# Reshaping a nanobody against a Flavobacterium helix-turn-helix protein

The surface this nanobody covers has two parts. One is a helical patch where a tryptophan and a tyrosine lie near an arginine. The other is rich in positive charge, with an arginine from a helix, a pair of arginines on a strand and an adjoining loop asparagine. Both belong to the target, a helix-turn-helix protein from Flavobacterium. All structures and changes in binding described here are computed, not measured.

Target sequence: MSDSIIVHNLDVQQLKEIINTTVKNQLNDVFEALKREKNETLLTREETYRLLKIDSTTLWYWTRDGKLKCYAIGNRRYYKKSEVLECLTLLKK

Starting nanobody: QVQLQESGGGLVQSGGSLRLSCAASRNISDFYAMGWYRQAPGNQRELVASINDEGDTIYVDSVKGRFTISRDIAENTVYLQMNSLNPEDTAVYYCKGELTRGGRDYDYWGKGTQVTVSS

The two are predicted to dock like this:
Amino acid sequence: MSDSIIVHNLDVQQLKEIINTTVKNQLNDVFEALKREKNETLLTREETYRLLKIDSTTLWYWTRDGKLKCYAIGNRRYYKKSEVLECLTLLKK
Amino acid sequence: QVQLQESGGGLVQSGGSLRLSCAASRNISDFYAMGWYRQAPGNQRELVASINDEGDTIYVDSVKGRFTISRDIAENTVYLQMNSLNPEDTAVYYCKGELTRGGRDYDYWGKGTQVTVSS
């Protein structure tokens, strides 16, 4: 019976809790992985200041001051959505 | 097609002045920002001054009060007036234009002009 488990003193309630915790942990891992994929979305200047609810001039100042990093691919510029969202958290502190 | 051409660089003695010009191949009012950057040997390119489409200006602390960025829409040109130059201002100066076209954001650079300040 190499594929069997003999469990002593484990009632139905304890088994349910183990299953629920394991399922919740796996779902959390999947959810965090999906969140990370979404957070690598590249944003334009307009998408960025609309997301932050600021005007384009304010975004220009924030980029200059280093509050937000702007990235380049060739001659095109982008903001990383994950970093833009982190900027909102820092500003509220 | 966007092209930027710098001019006005050269050799100047410490305490002297130069005016850099950046001529654009398209209407400079189309850029949401334009600016001047510089790169000394062994260093990374750094912002010197920038001007946006509303006329707001930004300067790095080391040039405040000495340099003035301006633009002339009729001449299609951005200027950098550099006064009270010192040897630390020696660098290649680059013009940059920032433009949104077709919902995408682009940077355009000039080829650069050398500024050398002798002691």

Residues are numbered sequentially along each chain, not by an antibody scheme. Initially, the binder's CDR2 loop lies over target Trp60, Tyr61 and Arg64, while its CDR3 meets target Arg45, Asn75, Arg76 and Arg77. Each variant is made from, and compared with, the best design so far, called the parent. Replacements are always in the binder.

## Y32K/Y106E

Q: Does Y32K/Y106E reduce the binder's affinity for the target?

A: Yes, predicted affinity decreases, and the parent stays. Binder Tyr32 in CDR1 rests against target Arg45, and binder Tyr106 in CDR3 against target Asn75 and Arg76. With charged side chains in their places, the variant cannot be positioned reliably. Losing flat rings that lie well against arginines may be the cause, but neither replacement can be blamed alone.

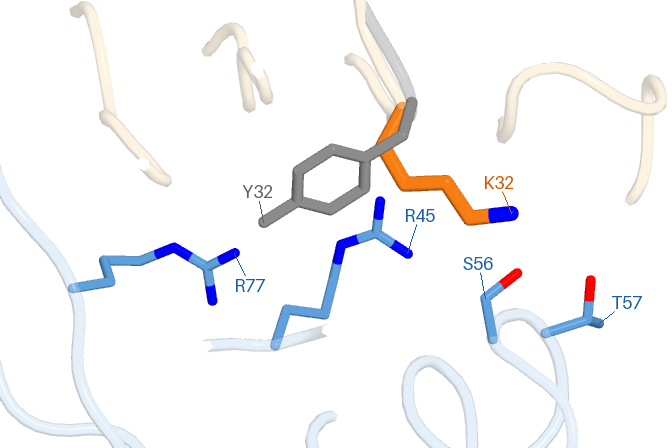
Y32K, laid onto the parent's pose, with the old side chain gray, the new one orange and target Arg45, Ser56, Thr57 and Arg77 blue. These views use one predicted model apiece and draw its polar contacts as dashes; the text counts only contacts that most of the models share.

## T57Y

Q: Would T57Y likely compromise the hold of the binder on the target?

A: Unlikely; the predicted hold stays about the same, so the parent is retained. Binder Thr57 in CDR2 only grazes target Trp60 and Tyr61, and tyrosine does no more. Elsewhere, binder Glu98 gains a salt bridge to target Arg64, but binder Lys96 brings a like charge near that arginine. Binder Leu47 and Ser50 also lose their packing on target Arg64 and Trp60, respectively. These shifts may cancel.

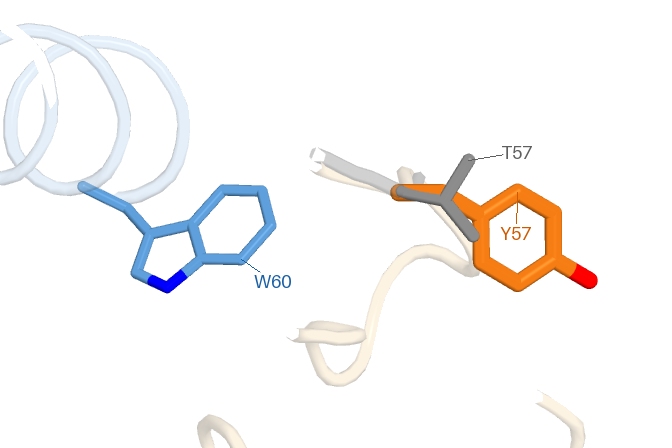
T57Y beside target Trp60.

## Y32W

Q: Does Y32W weaken or strengthen binding to the target?

A: Neither; modelled binding is about steady, and Tyr32 stays. The larger CDR1 ring keeps tyrosine's contact with target Arg45 and also reaches target Trp60, which binder Ala33 stops touching. This may simply trade one contact for another. New packing of binder Asp56 on target Thr57 and a backbone hydrogen bond from binder Asp107 to target Asn75 bring no evident net gain.

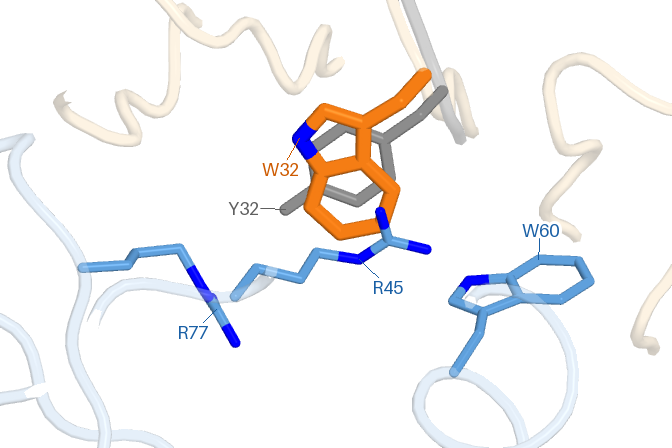
Y32W among target Arg45, Trp60 and Arg77.

## N52H

Q: N52H: keep or toss, binding-wise?

A: Toss; predicted binding worsens. Binder Asn52 in CDR2 sits against target Trp60, as does histidine. Binder Ile58 loses contact with target Arg64, while binder Asp107 adds a backbone hydrogen bond to target Asn75. The bulkier ring may nudge CDR2 out of place, though the contacts do not clearly explain the loss.

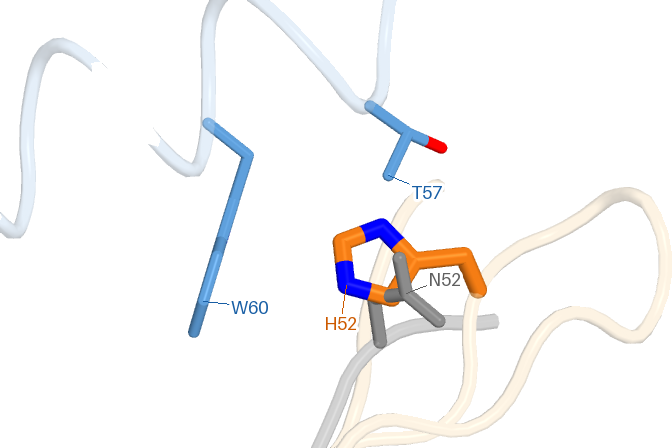
N52H with target Thr57 and Trp60.

## S50Y

Q: What's S50Y likely to do to binding?

A: It is predicted to diminish it, so the parent stays. Binder Ser50 is a small CDR2 residue tucked against target Trp60, and the tyrosine variant has no dependable bound arrangement. There is probably too little room for another large ring beside the tryptophan.

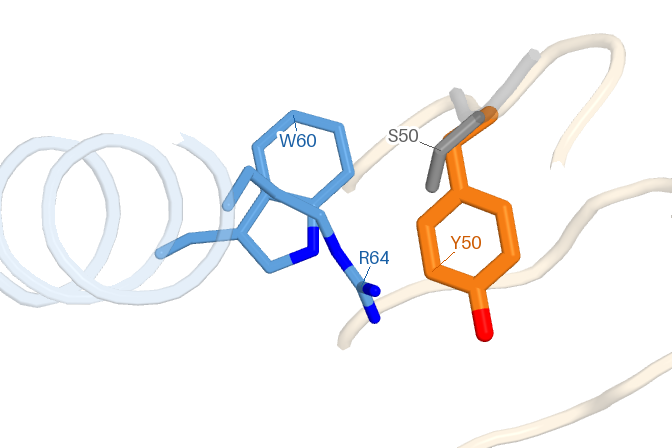
S50Y with target Trp60 and Arg64.

## I58T

Q: Does I58T reduce the binder's affinity for the target?

A: No, computed affinity seems steady, and the parent is unchanged. Binder Ile58 in CDR2 spans target Trp60, Tyr61 and Arg64. Threonine, also branched but smaller and more polar, still meets the aromatic rings but no longer the arginine. Isoleucine's contact with that arginine thus appears to contribute little.

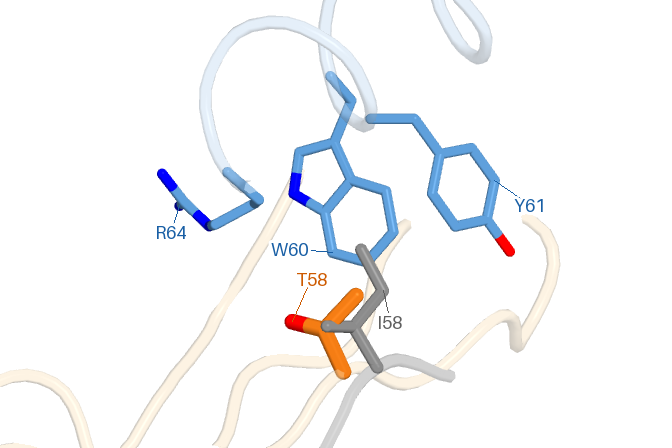
I58T facing target Trp60, Tyr61 and Arg64.

## N52D

Q: Would N52D likely compromise the binder's hold on the target?

A: Yes, the predicted hold is far weaker, and the variant is dropped. The parent has Asn52 against target Trp60, whereas the variant yields no trustworthy placement. Aspartate is nearly the same shape, but it carries a charge and lacks the amide's hydrogen-bond donor. Partly burying that charge beside tryptophan could be costly. Together with the histidine result, this suggests a site suited to a compact, neutral side chain.

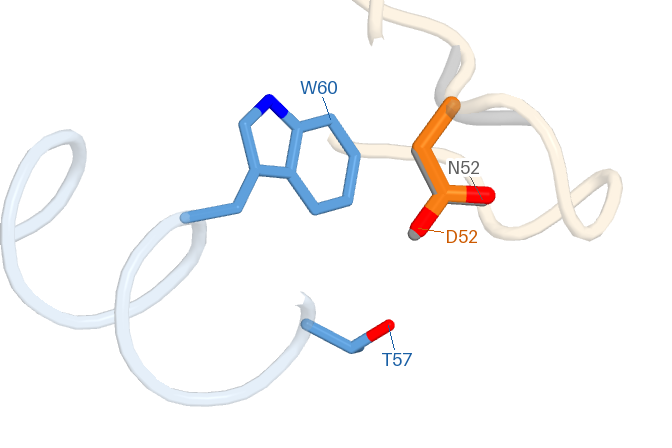
N52D, laid onto the parent's pose, near target Thr57 and Trp60.

## D105E

Q: Does D105E weaken or strengthen binding to the target?

A: It weakens predicted binding, so Asp105 stays. This CDR3 residue lies against target Arg45, hydrogen-bonds to its backbone and pairs backbone to backbone with target Arg77. With glutamate, the binder's position becomes uncertain. The charge is unchanged, so the extra methylene probably spoils a closely spaced fit.

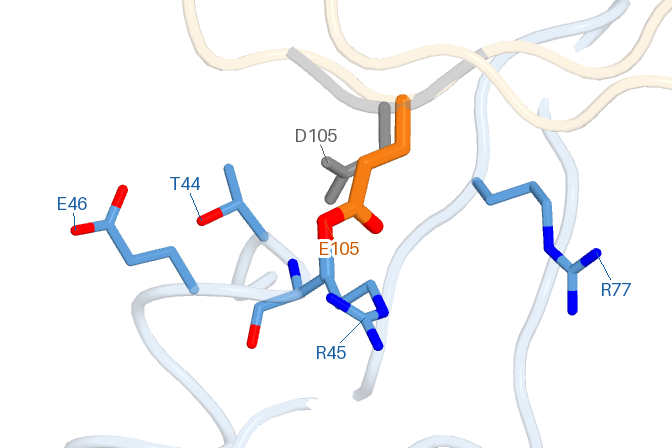
D105E with target Thr44, Arg45, Glu46 and Arg77.

## Y59Q

Q: Y59Q: keep or toss, binding-wise?

A: Either; modelled binding is essentially unaffected, and the parent carries on. Binder Tyr59 in CDR2 just brushes target Arg64, and glutamine makes no lasting target contact. The binder's framework Leu47 also comes away from that arginine, suggesting that these contacts are peripheral.

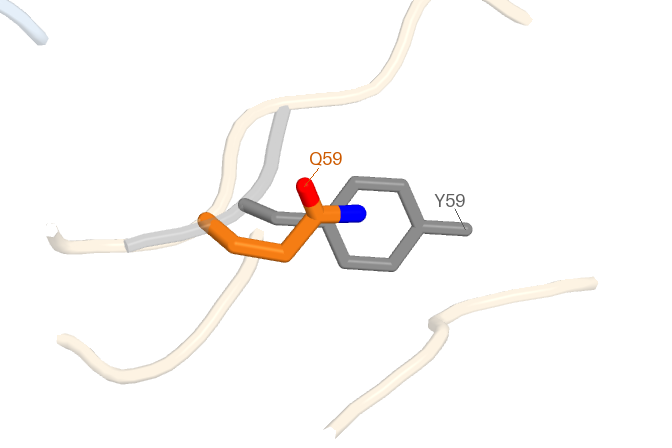
Y59Q, with no target residue near enough to be drawn.

## Y32I/I58R

Q: What's Y32I/I58R likely to do to binding?

A: It is expected to diminish it greatly, and the pair is discarded. In the parent, Tyr32 meets target Arg45 and Ile58 meets target Trp60, Tyr61 and Arg64. No reliable complex emerges for the variant. The new arginine could be repelled by target Arg64, and the missing CDR1 ring could also matter, but the effects cannot be separated.

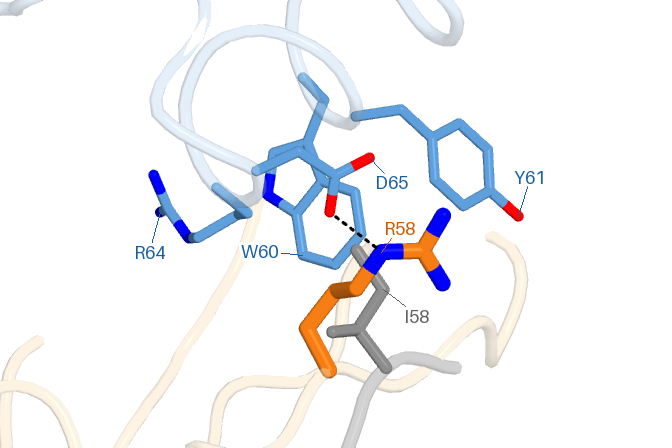
I58R with target Trp60, Tyr61, Arg64 and Asp65.

## Y106H

Q: Does Y106H reduce the binder's affinity for the target?

A: Yes, affinity is predicted to fall, so Tyr106 stays. Its ring lies against target Asn75 and Arg76, while the histidine variant cannot be placed with confidence. A smaller, more polar ring may cover these residues less well, so aromatic character alone seems insufficient.

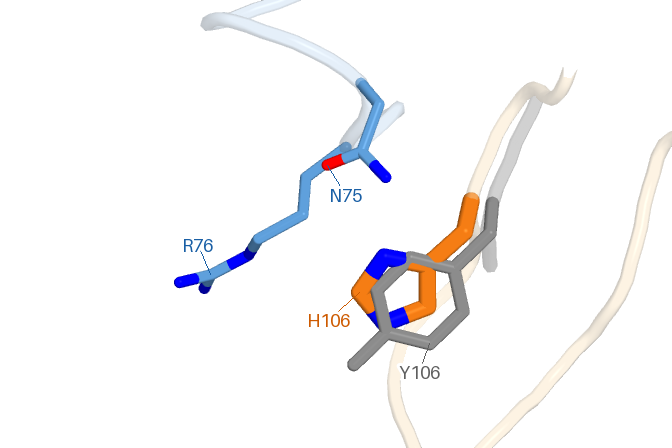
Y106H beside target Asn75 and Arg76.

## D56F

Q: Would D56F likely compromise the binder's hold on the target?

A: Unlikely; the hold is predicted to tighten, and this variant becomes the parent. Binder Asp56 in CDR2 only skims target Thr57, Trp60 and Tyr61. Phenylalanine settles against target Thr57 and Tyr61, and binder Asp107 gains a backbone hydrogen bond to target Asn75. A nonpolar side chain plausibly suits this largely aromatic patch better than a carboxylate, which prefers water.

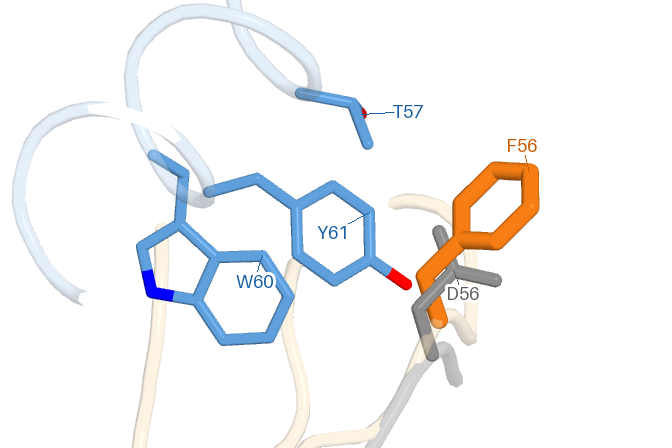
D56F with target Thr57, Trp60 and Tyr61.

## F56A

Q: Does F56A weaken or strengthen binding to the target?

A: Neither; computed binding is about level, and Phe56 remains. Where phenylalanine contacts target Thr57 and Tyr61, alanine contacts target Trp60 and Tyr61, and binder Thr57 adds a backbone hydrogen bond to that tyrosine. Since a methyl group does about as well as a ring, the earlier gain may owe more to removing aspartate than to adding bulk.

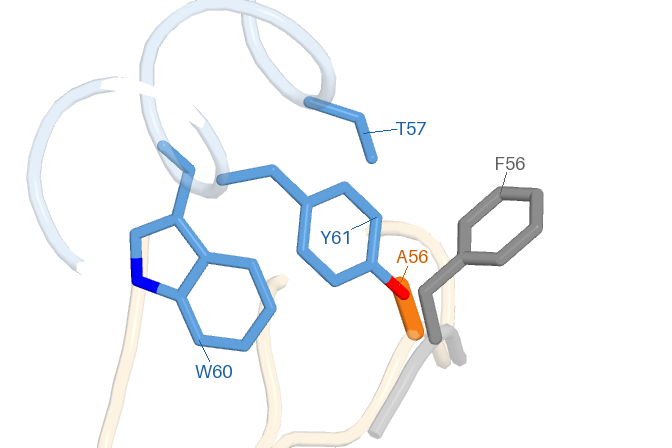
F56A with target Thr57, Trp60 and Tyr61.

## I51L

Q: I51L: keep or toss, binding-wise?

A: Either; predicted binding hardly moves, and the parent keeps Ile51. Isoleucine and leucine at this CDR2 position each make only glancing contact with target Trp60. Rearranging a hydrophobic side chain so little involved in the interface probably changes little for the target.

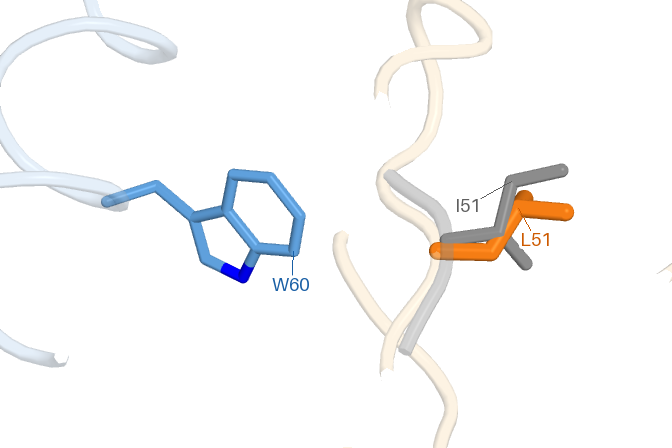
I51L near target Trp60.

## I58Y/R104G

Q: What's I58Y/R104G likely to do to binding?

A: It is predicted to enhance it, and both replacements join D56F in the parent. Binder Tyr58 keeps isoleucine's contacts with target Trp60, Tyr61 and Arg64 and adds a hydrogen bond to that arginine's backbone. Binder Thr57 also gains a backbone hydrogen bond to target Tyr61.

In CDR3, binder Arg104 presses against target Arg76, putting positive charges close together, whereas glycine scarcely reaches it. Added hydrogen bonding and relief of repulsion are both plausible causes, but neither replacement is tested alone.

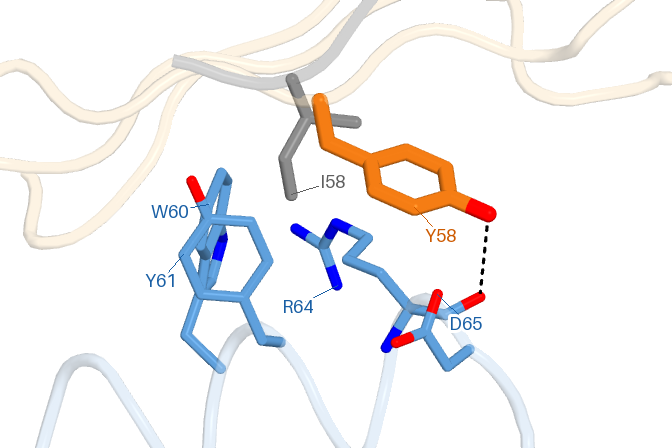
I58Y with target Trp60, Tyr61, Arg64 and Asp65.

## D107E

Q: Does D107E reduce the binder's affinity for the target?

A: No, modelled affinity increases, and the replacement is carried forward. Binder Asp107 in CDR3 pairs its backbone with that of target Asn75 and lies against target Arg77 in a salt bridge. Glutamate preserves these interactions and exchanges a further hydrogen bond to Asn75 for packing against it.

Target Arg77 also gains a hydrogen bond with binder Tyr32 and contact with binder Glu98. Meanwhile, binder Ala33 leaves target Trp60, and binder Thr100 loses a hydrogen bond to target Arg45. The longer acid may allow a better fit around Arg77. The same replacement lowers predicted binding at binder position 105, so reach appears to matter site by site.

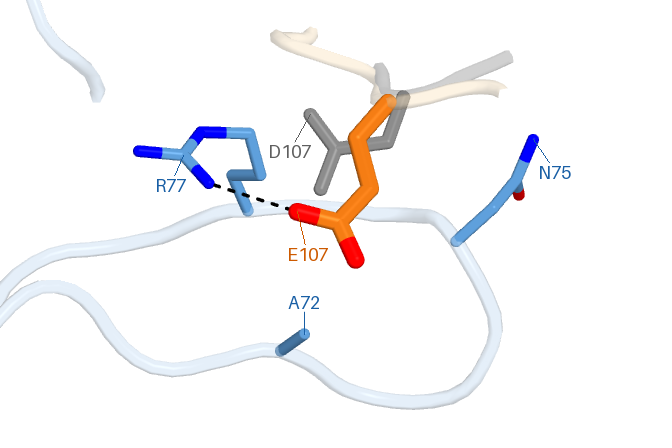
D107E with target Ala72, Asn75 and Arg77.

## Y106S

Q: Would Y106S likely compromise the binder's hold on the target?

A: Yes, the computed hold loosens greatly, and the parent stands. Serine hardly reaches target Asn75 and Arg76, which tyrosine covers. Hydrogen bonds from binder Tyr32 to target Arg77 and from binder Tyr58 to target Asp65 disappear, and binder Lys96 approaches the like charge of target Arg64. Taken with the histidine result, this suggests that the large ring helps seat the whole binder.

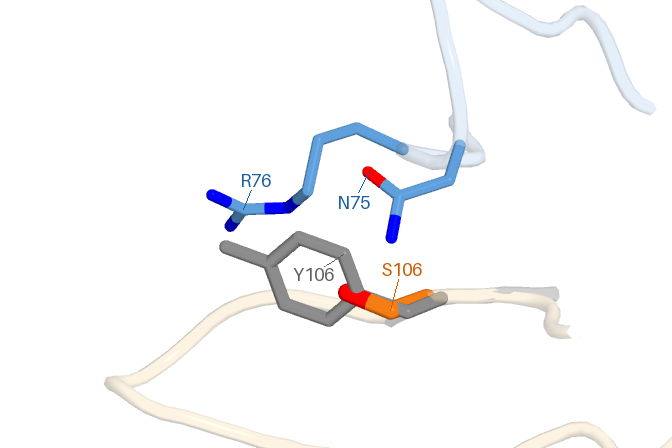
Y106S beside target Asn75 and Arg76.

## The final design: D56F/I58Y/R104G/D107E

The best design overall is predicted to bind far better than the starting nanobody, with moderate confidence in its modelled interface.

Final sequence: QVQLQESGGGLVQSGGSLRLSCAASRNISDFYAMGWYRQAPGNQRELVASINDEGFTYYVDSVKGRFTISRDIAENTVYLQMNSLNPEDTAVYYCKGELTRGGGDYEYWGKGTQVTVSS

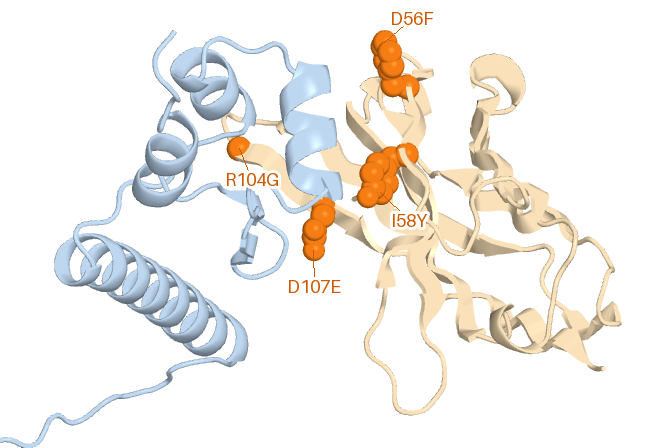
The final complex, with the target pale blue, the binder pale orange and the side chains that differ from the start as orange spheres.

## What this target wants from a binder

On the helical patch around target Trp60 and Tyr61, the predictions favor compact, neutral side chains at binder positions 50 and 52. Ser50 and Asn52 fit against the tryptophan and, in the final design, hydrogen-bond to target Arg64 and Thr57, respectively. Binder position 56 does well with a nonpolar residue, large or small. Binder Tyr58 spans the patch and hydrogen-bonds to target Asp65, though its benefit is seen only together with Gly104.

On the arginine-rich part, the predictions favor tyrosine at binder position 106, against target Asn75 and Arg76, flanked by acids of particular lengths: aspartate at 105 for the backbone of target Arg45, and glutamate at 107 for target Arg77. Binder Glu98 adds salt bridges to target Arg64 and Arg77, and binder position 32 accepts tyrosine or tryptophan against target Arg45.

The predictions disfavor a bulky ring at binder position 50, histidine or aspartate at 52, a longer acid at 105 and smaller side chains at 106. Paired replacements also hint that binder arginines are best kept away from the target's own. Despite the target's positive charges, acids appear to help only where they have a well-placed partner, and to be a liability against its aromatic rings.